The binder covered a patch of a bacterial DUF1579 domain-containing protein where strands meet loops. The strands presented aromatic side chains and a proline, while the loops added a tyrosine, threonines and several charged groups.

The target sequence was: MLALSGLPTAASAAPPTPCSSPEHRQFDFWLGDWQVHKPDGGFAGFNRIASEYGGCVIHERYGTGRGYSGESLNVYDAARKVWHQSWVDDTGFLLTLEGRWNGKSMVLEGSAPGADGVMAKQRITWTPNVDGSVRQLWETADAKGVWSVAFDGKYTKK

The starting design, a helical minibinder of 88 residues, was: MRRGSSPLARALREILEEYARDLGVDPRSVDVDRYVDLLVDTVGTFEDTVIVQVLLQIAAHSGLPEEEKRRLHKKYVRRLKEAIERYR

Here is the predicted structure of the unmutated complex.
Amino acid sequence: MLALSGLPTAASAAPPTPCSSPEHRQFDFWLGDWQVHKPDGGFAGFNRIASEYGGCVIHERYGTGRGYSGESLNVYDAARKVWHQSWVDDTGFLLTLEGRWNGKSMVLEGSAPGADGVMAKQRITWTPNVDGSVRQLWETADAKGVWSVAFDGKYTKK
Amino acid sequence: MRRGSSPLARALREILEEYARDLGVDPRSVDVDRYVDLLVDTVGTFEDTVIVQVLLQIAAHSGLPEEEKRRLHKKYVRRLKEAIERYR
Repeated sequence: MLALSGLPTAASAAPPTPCSSPEHRQFDFWLGDWQVHKPDGGFAGFNRIASEYGGCVIHERYGTGRGYSGESLNVYDAARKVWHQSWVDDTGFLLTLEGRWNGKSMVLEGSAPGADGVMAKQRITWTPNVDGSVRQLWETADAKGVWSVAFDGKYTKK
Repeated sequence: MRRGSSPLARALREILEEYARDLGVDPRSVDVDRYVDLLVDTVGTFEDTVIVQVLLQIAAHSGLPEEEKRRLHKKYVRRLKEAIERYR
């Protein structure tokens, strides 16, 4: 039974670590313990963002320090090749967002009820800066499709 | 607790209680004080999102037709925004 002795050993290579592709690391710039400020310098809150489940999940924990809190789970869905965020908070708000890294920013979009009581488009853009800060820009679209700023936050390390 | 201690908190409470009554919801059956606290806490950041969600949470208890709920929603988004702007 020596006919099989010449087989290559490629089958002995260790399997890749789960969630280790370059795409899975595209949101890692957001990891950290952050203070969040508005453009006028006013304090918005704290955000603790951790890598969990061996790098498969980025878990956001946000709080104003005054009573408002919310959390999100963020995953790269390799089957659909899209990033997904599910956000929940103290008001019972559910926001689901999906999108992609565009080479400069993570851009996720979804829908949520707006000021007129009907579903309005939501877009959040995270941009890493060279100084290690991150900008988070949250925009909503009106019924005419015109985007406006709902929140603009600058993340700096605590 | 700090319920009703500030002019803003009192204005928001009154508006939310009026909203509940317009919906046919007993204001005492809704945790208005908790909603006021969440609104005050988010002033100057993302209060517009919190306003919408608070109004939807209260409206979930109402049996009114959806069109009437939408009319009240628009009215009370405006009233809450006006109160926040006045006492900011």

Nothing was measured at the bench; structures and binding outcomes alike were computed.

Initially, binder helix 2 lay against target Arg66, Tyr68 and Asp90, and the following loop reached target Tyr62 and Phe151. Helix 3 crossed target Thr91, Phe93 and Pro113, and helix 4 met the loop around target Ala115. Each step began from the best design so far.

## Step 1: Position 57

The first swap was glutamine 57 to aspartate, in helix 3. The glutamine had hydrogen-bonded to the backbone of target Thr91. The predicted effect on binding was detrimental, and the starting design stood. Binder Asp57 made no lasting contact, probably because aspartate is shorter and lacks glutamine's hydrogen-bond donor.

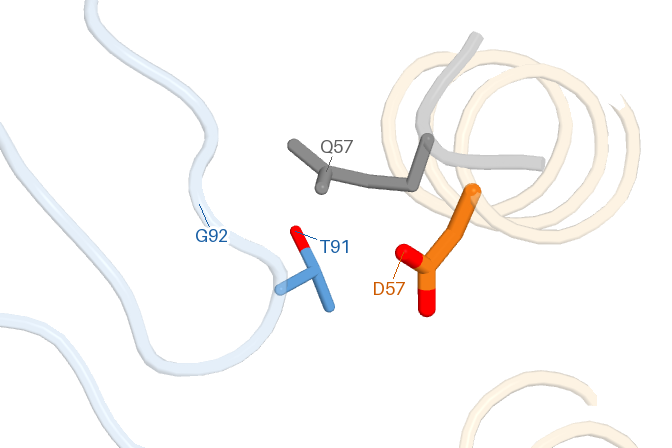
Glutamine 57 (gray) to aspartate (orange), with target Thr91 and Gly92 in blue. Each close-up shows one of several predicted models, with close polar atoms joined by dashes; a bond that most other predictions lack is treated as absent in the text.

## Step 2: Positions 45 and 77

Threonine 45 to valine came with valine 77 to phenylalanine. The loop threonine had touched target Lys38, Ala44 and Phe151, and the helix 4 valine target Ala115. The modelled grip neither tightened nor loosened appreciably, so neither swap was kept. Binder Val45 retained target Ala44 and Phe151 but not Lys38, while the phenylalanine found no new partner.

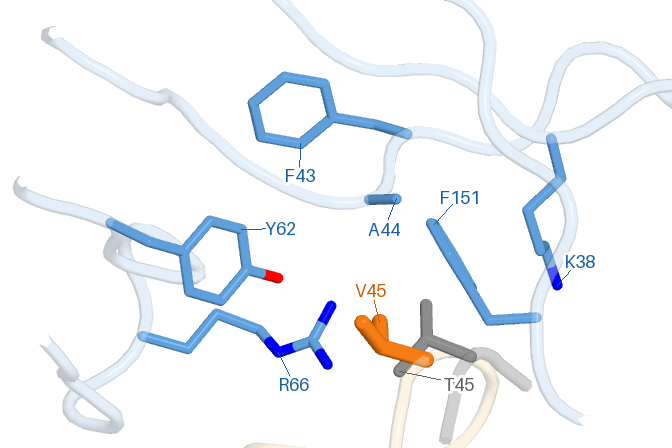
Threonine 45 to valine, beside target Lys38, Ala44 and Phe151.

## Step 3: Positions 45 and 54

Threonine 45 to valine returned with valine 54 to isoleucine, at a helix 3 position lacking steady target contact. Taken together, the swaps were predicted to favor binding, and both were kept. Binder Val45 packed as in step 2, Ile54 gained no stable partner, and Leu38 reached target Thr91, but binder Asp41 lost target Thr64 and its salt bridge to Arg66. These contacts did not explain the gain, and neither swap was isolated.

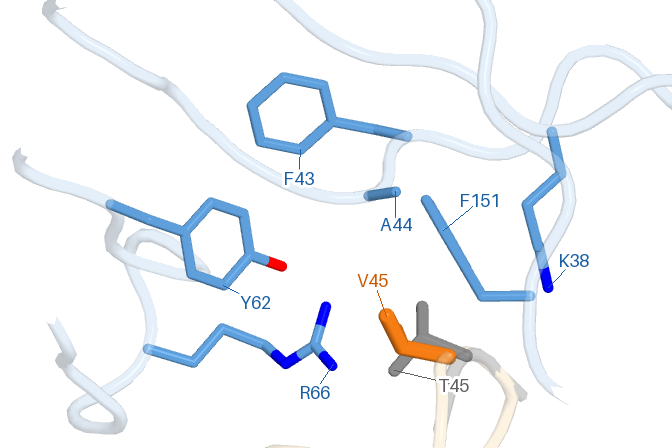
Threonine 45 to valine, with target Lys38, Ala44 and Phe151 nearby.

## Step 4: Positions 38 and 52

Leucine 38 to phenylalanine accompanied valine 52 to serine. The helix 2 leucine had rested on target Tyr68, Asp90 and Thr91, and the helix 3 valine on target Pro113 and Gly114. The variant was predicted to rank far below the best design so far and was dropped. The phenylalanine lost target Tyr68; the serine hydrogen-bonded to the target Gly114 backbone but left Pro113. New polar contacts apparently could not replace nonpolar packing.

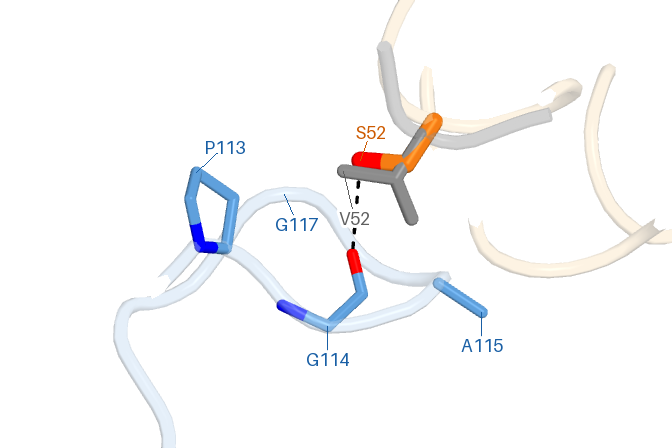
Valine 52 to serine, beside target Pro113, Gly114 and Ala115.

## Step 5: Positions 38 and 70

Leucine 38 to valine was paired with arginine 70 to asparagine, in helix 4, where the arginine had touched target Gly117. The computed effect was detrimental, and both were discarded. The valine kept only target Tyr68, and the asparagine merely grazed target Asp116 and Gly117. Both side chains may have been too short.

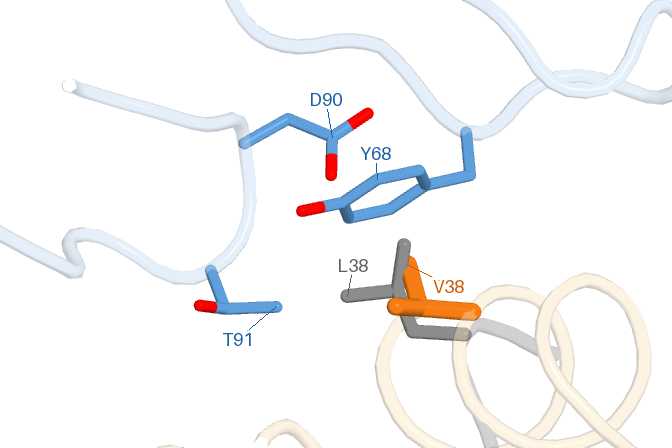
Leucine 38 to valine, beside target Tyr68, Asp90 and Thr91.

## Step 6: Position 38

Leucine 38 to phenylalanine was next made alone, opposite target Tyr68, Asp90 and Thr91. The predicted grip loosened, so leucine stayed. The ring again missed target Tyr68, and binder Arg34 lost its salt bridge to target Asp90, suggesting a poor fit. The larger decline in step 4 implied that serine had added a cost of its own.

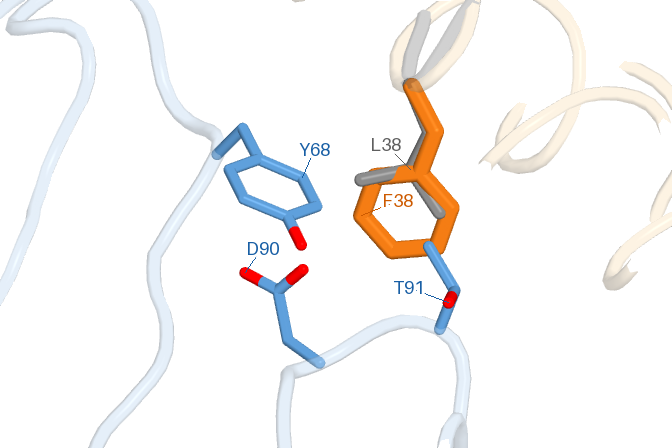
Leucine 38 to phenylalanine, beside target Tyr68, Asp90 and Thr91.

## Step 7: Positions 56 and 77

Leucine 56 to threonine, in helix 3, came with valine 77 to tyrosine. The old residues had touched target Pro113 and Ala115, respectively. As a pair, the swaps appeared to disfavor modelled binding and were dropped. The tyrosine kept target Ala115, but the threonine fell away from Pro113, and helix 2 also lost packing. Uncovering the proline plausibly contributed.

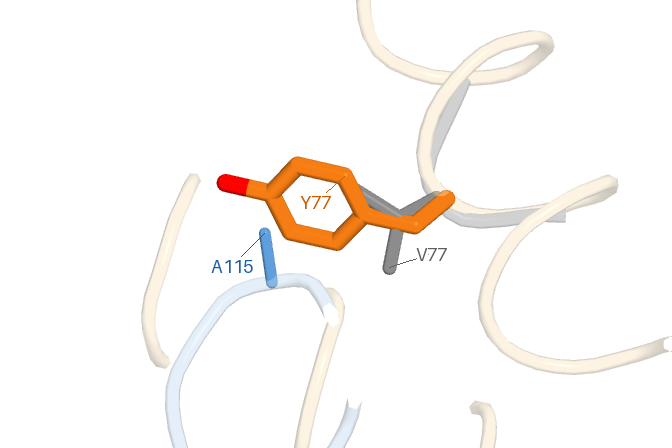
Valine 77 to tyrosine, beside target Ala115.

## Step 8: Position 42

Threonine 42 to methionine altered a helix 2 residue lying against target Tyr68. The variant was predicted to rank above the best design so far and replaced it. The methionine kept that partner, while binder Asp41 recovered its hydrogen bond to target Thr64 and salt bridge to Arg66. A flexible, nonpolar chain may have fitted the tyrosine ring better and settled the helix.

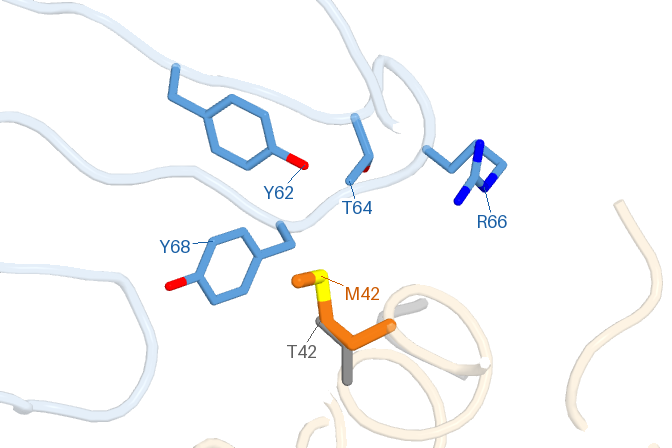
Threonine 42 to methionine, among target Tyr62, Thr64, Arg66 and Tyr68.

## Step 9: Positions 53 and 77

Glutamine 53 to glycine, in helix 3, accompanied valine 77 to phenylalanine. The glutamine had lain on target Phe93 and the valine on target Ala115. The predicted effect was favorable, and both were carried forward.

The glycine only brushed the target, and the phenylalanine stayed on Ala115, but binder Phe46, Val50 and Val52 gained target Trp87, Tyr68 and Phe93, respectively. Although glycine usually destabilizes helices, removing a side chain may have let its neighbors approach more closely. Neither swap was tested alone.

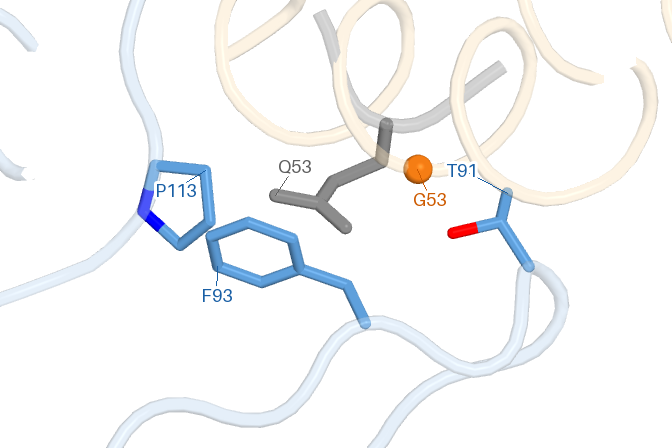
Glutamine 53 to glycine, beside target Thr91, Phe93 and Pro113.

## Step 10: Position 52

Valine 52 to leucine enlarged a residue nestled against target Phe93, Pro113 and Gly114. The computed grip loosened, and valine was retained. Leucine touched only the proline, which suggested that this site suited a compact shape and that hydrophobicity was not enough.

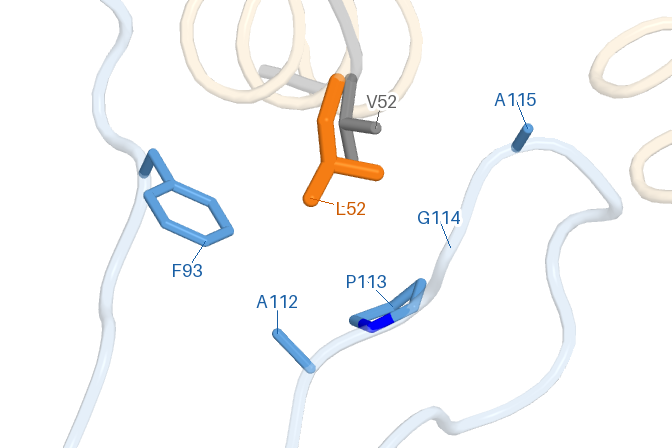
Valine 52 to leucine, beside target Phe93, Pro113 and Gly114.

## Step 11: Positions 41 and 70

Aspartate 41 to leucine came with arginine 70 to phenylalanine. The aspartate had formed a salt bridge with target Arg66 and hydrogen bonds to Thr64 and the Tyr68 backbone; the binder's arginine had touched target Val118. Together, the swaps were expected to disfavor binding, and neither was kept. The phenylalanine met target Gly117. The leucine lay along the aspartate's loop partners but could not make its polar bonds, a likely cost.

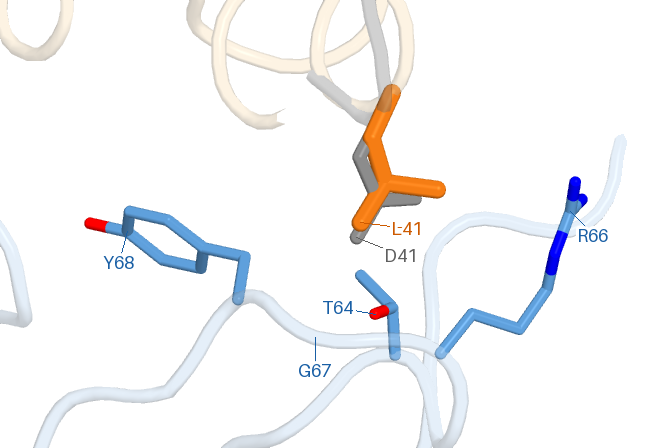
Aspartate 41 to leucine, beside target Thr64, Arg66, Gly67 and Tyr68.

## Step 12: Positions 42 and 77

Methionine 42 to lysine and phenylalanine 77 to leucine replaced residues touching target Tyr68 and Ala115, respectively. The variant's predicted binding fell far below that of the best design so far, and it was discarded. It could not be placed reliably on the target, so no contacts were available to explain the result.

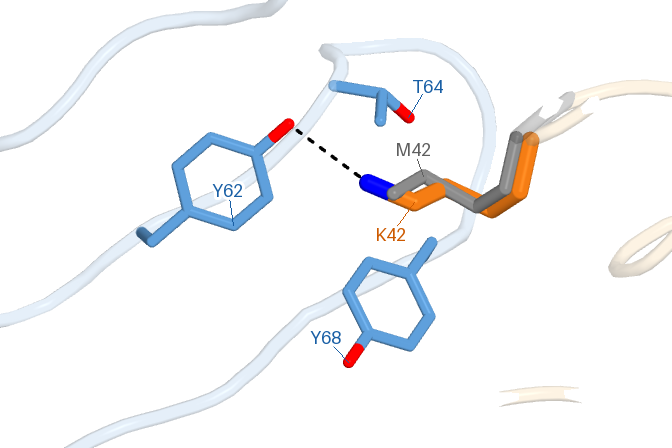
Methionine 42 to lysine, with target Tyr62, Thr64 and Tyr68.

## Step 13: Position 50

Valine 50 to tyrosine changed a helix 3 contact with target Tyr68. The modelled effect was detrimental, so valine stayed. The new tyrosine hydrogen-bonded to target Asp90 and the Ser69 backbone, but binder Arg34 lost its salt bridge, and binder Leu38 and Asp41 lost their links to target Tyr68. The large ring probably disturbed helix 2.

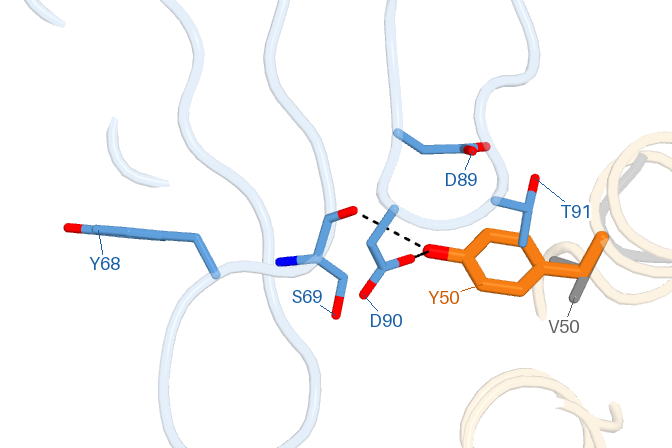
Valine 50 to tyrosine, among target Tyr68, Ser69, Asp90 and Thr91.

## Step 14: Position 52

Valine 52 to glutamate revisited the contact with target Phe93, Pro113 and Gly114. The predicted grip loosened greatly, and the swap was dropped. Glutamate still touched the first two, but binder Phe46 lost target Phe151 and binder Leu56 lost target Pro113. A long, charged side chain was probably costly against these nonpolar rings.

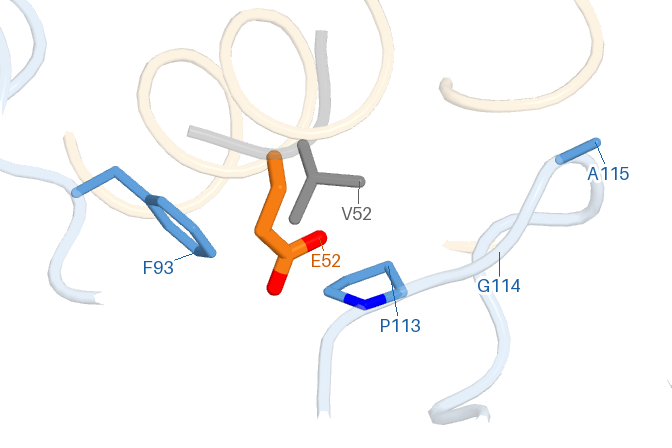
Valine 52 to glutamate, beside target Phe93, Pro113 and Gly114.

## Step 15: Positions 38 and 46

Leucine 38 to tryptophan accompanied phenylalanine 46 to glutamine. The leucine had touched target Tyr68 and Asp90, and the loop phenylalanine target Tyr62, Tyr68, Trp87, Trp138 and Phe151. Jointly, the swaps were predicted to disfavor binding strongly and were discarded. The tryptophan kept leucine's partners, although binder Arg34 lost its salt bridge. The glutamine retained only target Trp138 and Phe151, so lost aromatic packing was a likely contributor.

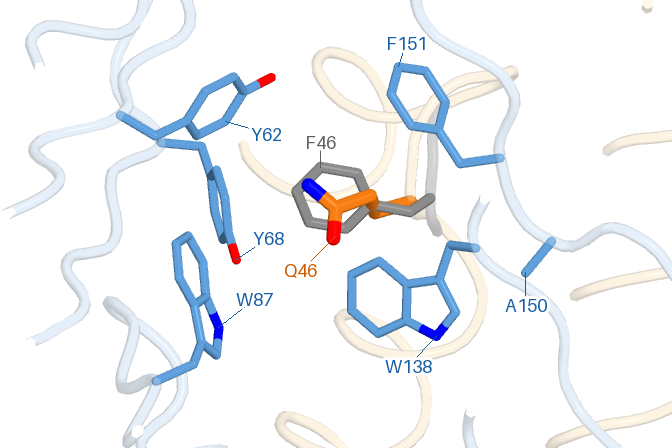
Phenylalanine 46 to glutamine, among target Tyr62, Tyr68, Trp87, Trp138 and Phe151.

## Step 16: Position 42

Methionine 42 to lysine was now made alone, at the contact with target Tyr68. The variant was computed to rank below the best design so far, and methionine stayed. Lysine lay against target Tyr62 and Tyr68, but binder Asp41 lost its hydrogen bond to target Thr64, and binder Arg34 its salt bridge. Positive charge may have suited this aromatic site near target Arg66 poorly. The steeper fall in step 12 suggested that leucine at binder position 77 had done further harm.

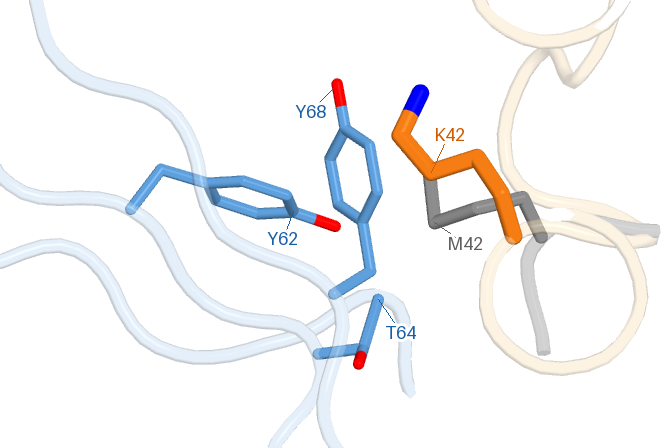
Methionine 42 to lysine, beside target Tyr62, Thr64 and Tyr68.

## Step 17: Positions 52 and 74

Valine 52 to leucine came with lysine 74 to asparagine. The valine had touched target Phe93, Pro113 and Gly114, and the helix 4 lysine target Asp116. The predicted effect was strongly detrimental, and neither was kept. The leucine lost target Gly114, binder Leu56 left target Pro113, and the asparagine touched target Ala115 and Asp116. Since the decline exceeded that of step 10, removing a positive charge beside the aspartate probably added to the cost.

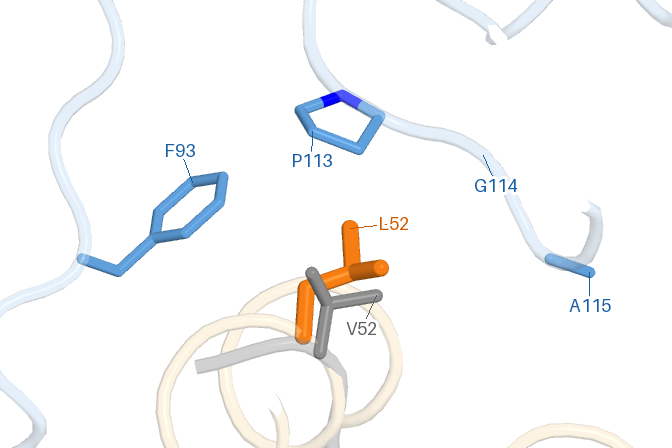
Valine 52 to leucine, with target Phe93, Pro113, Gly114 and Ala115.

## The resulting design and the target's preferences

The best design overall came from step 9: MRRGSSPLARALREILEEYARDLGVDPRSVDVDRYVDLLVDMVGVFEDTVIVGILLQIAAHSGLPEEEKRRLHKKYFRRLKEAIERYR

It carried threonine 42 to methionine, threonine 45 to valine, glutamine 53 to glycine, valine 54 to isoleucine and valine 77 to phenylalanine. It was predicted to bind far better than the starting design, with a confidently modelled interface.

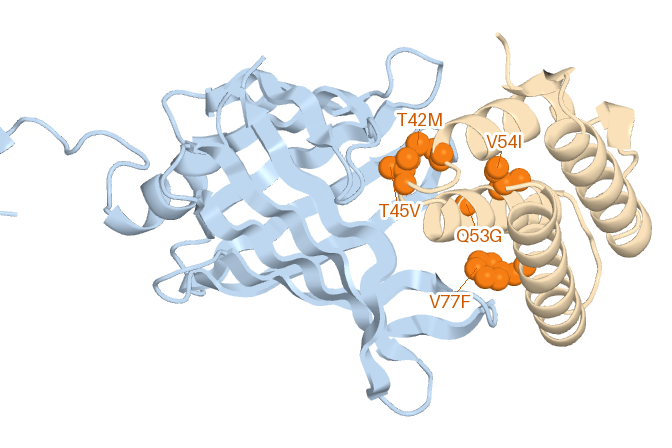
The final complex, with the target pale blue, the binder pale orange and side chains that differ from the start as orange spheres.

The predictions favored a closely fitted nonpolar center. Binder Phe46 occupied the target's aromatic cluster, binder Leu38, Met42 and Val50 gathered around target Tyr68, and binder Val52 and Leu56 covered target Pro113. Binder Val45 with Ile54, and Gly53 with Phe77, were supported only as pairs.

Around that center, the predictions favored complementary polar groups: binder Asp41 opposite target Arg66, binder Arg34 and Lys74 opposite target Asp90 and Asp116, and binder Gln57 reaching the target Thr91 backbone. On the binder, they argued against charge at position 52 or lysine at 42, aromatic bulk at 38 or 50, and shorter side chains at 38 or 57. Position 52 was especially exacting, since even the modest change from valine to leucine was disfavored.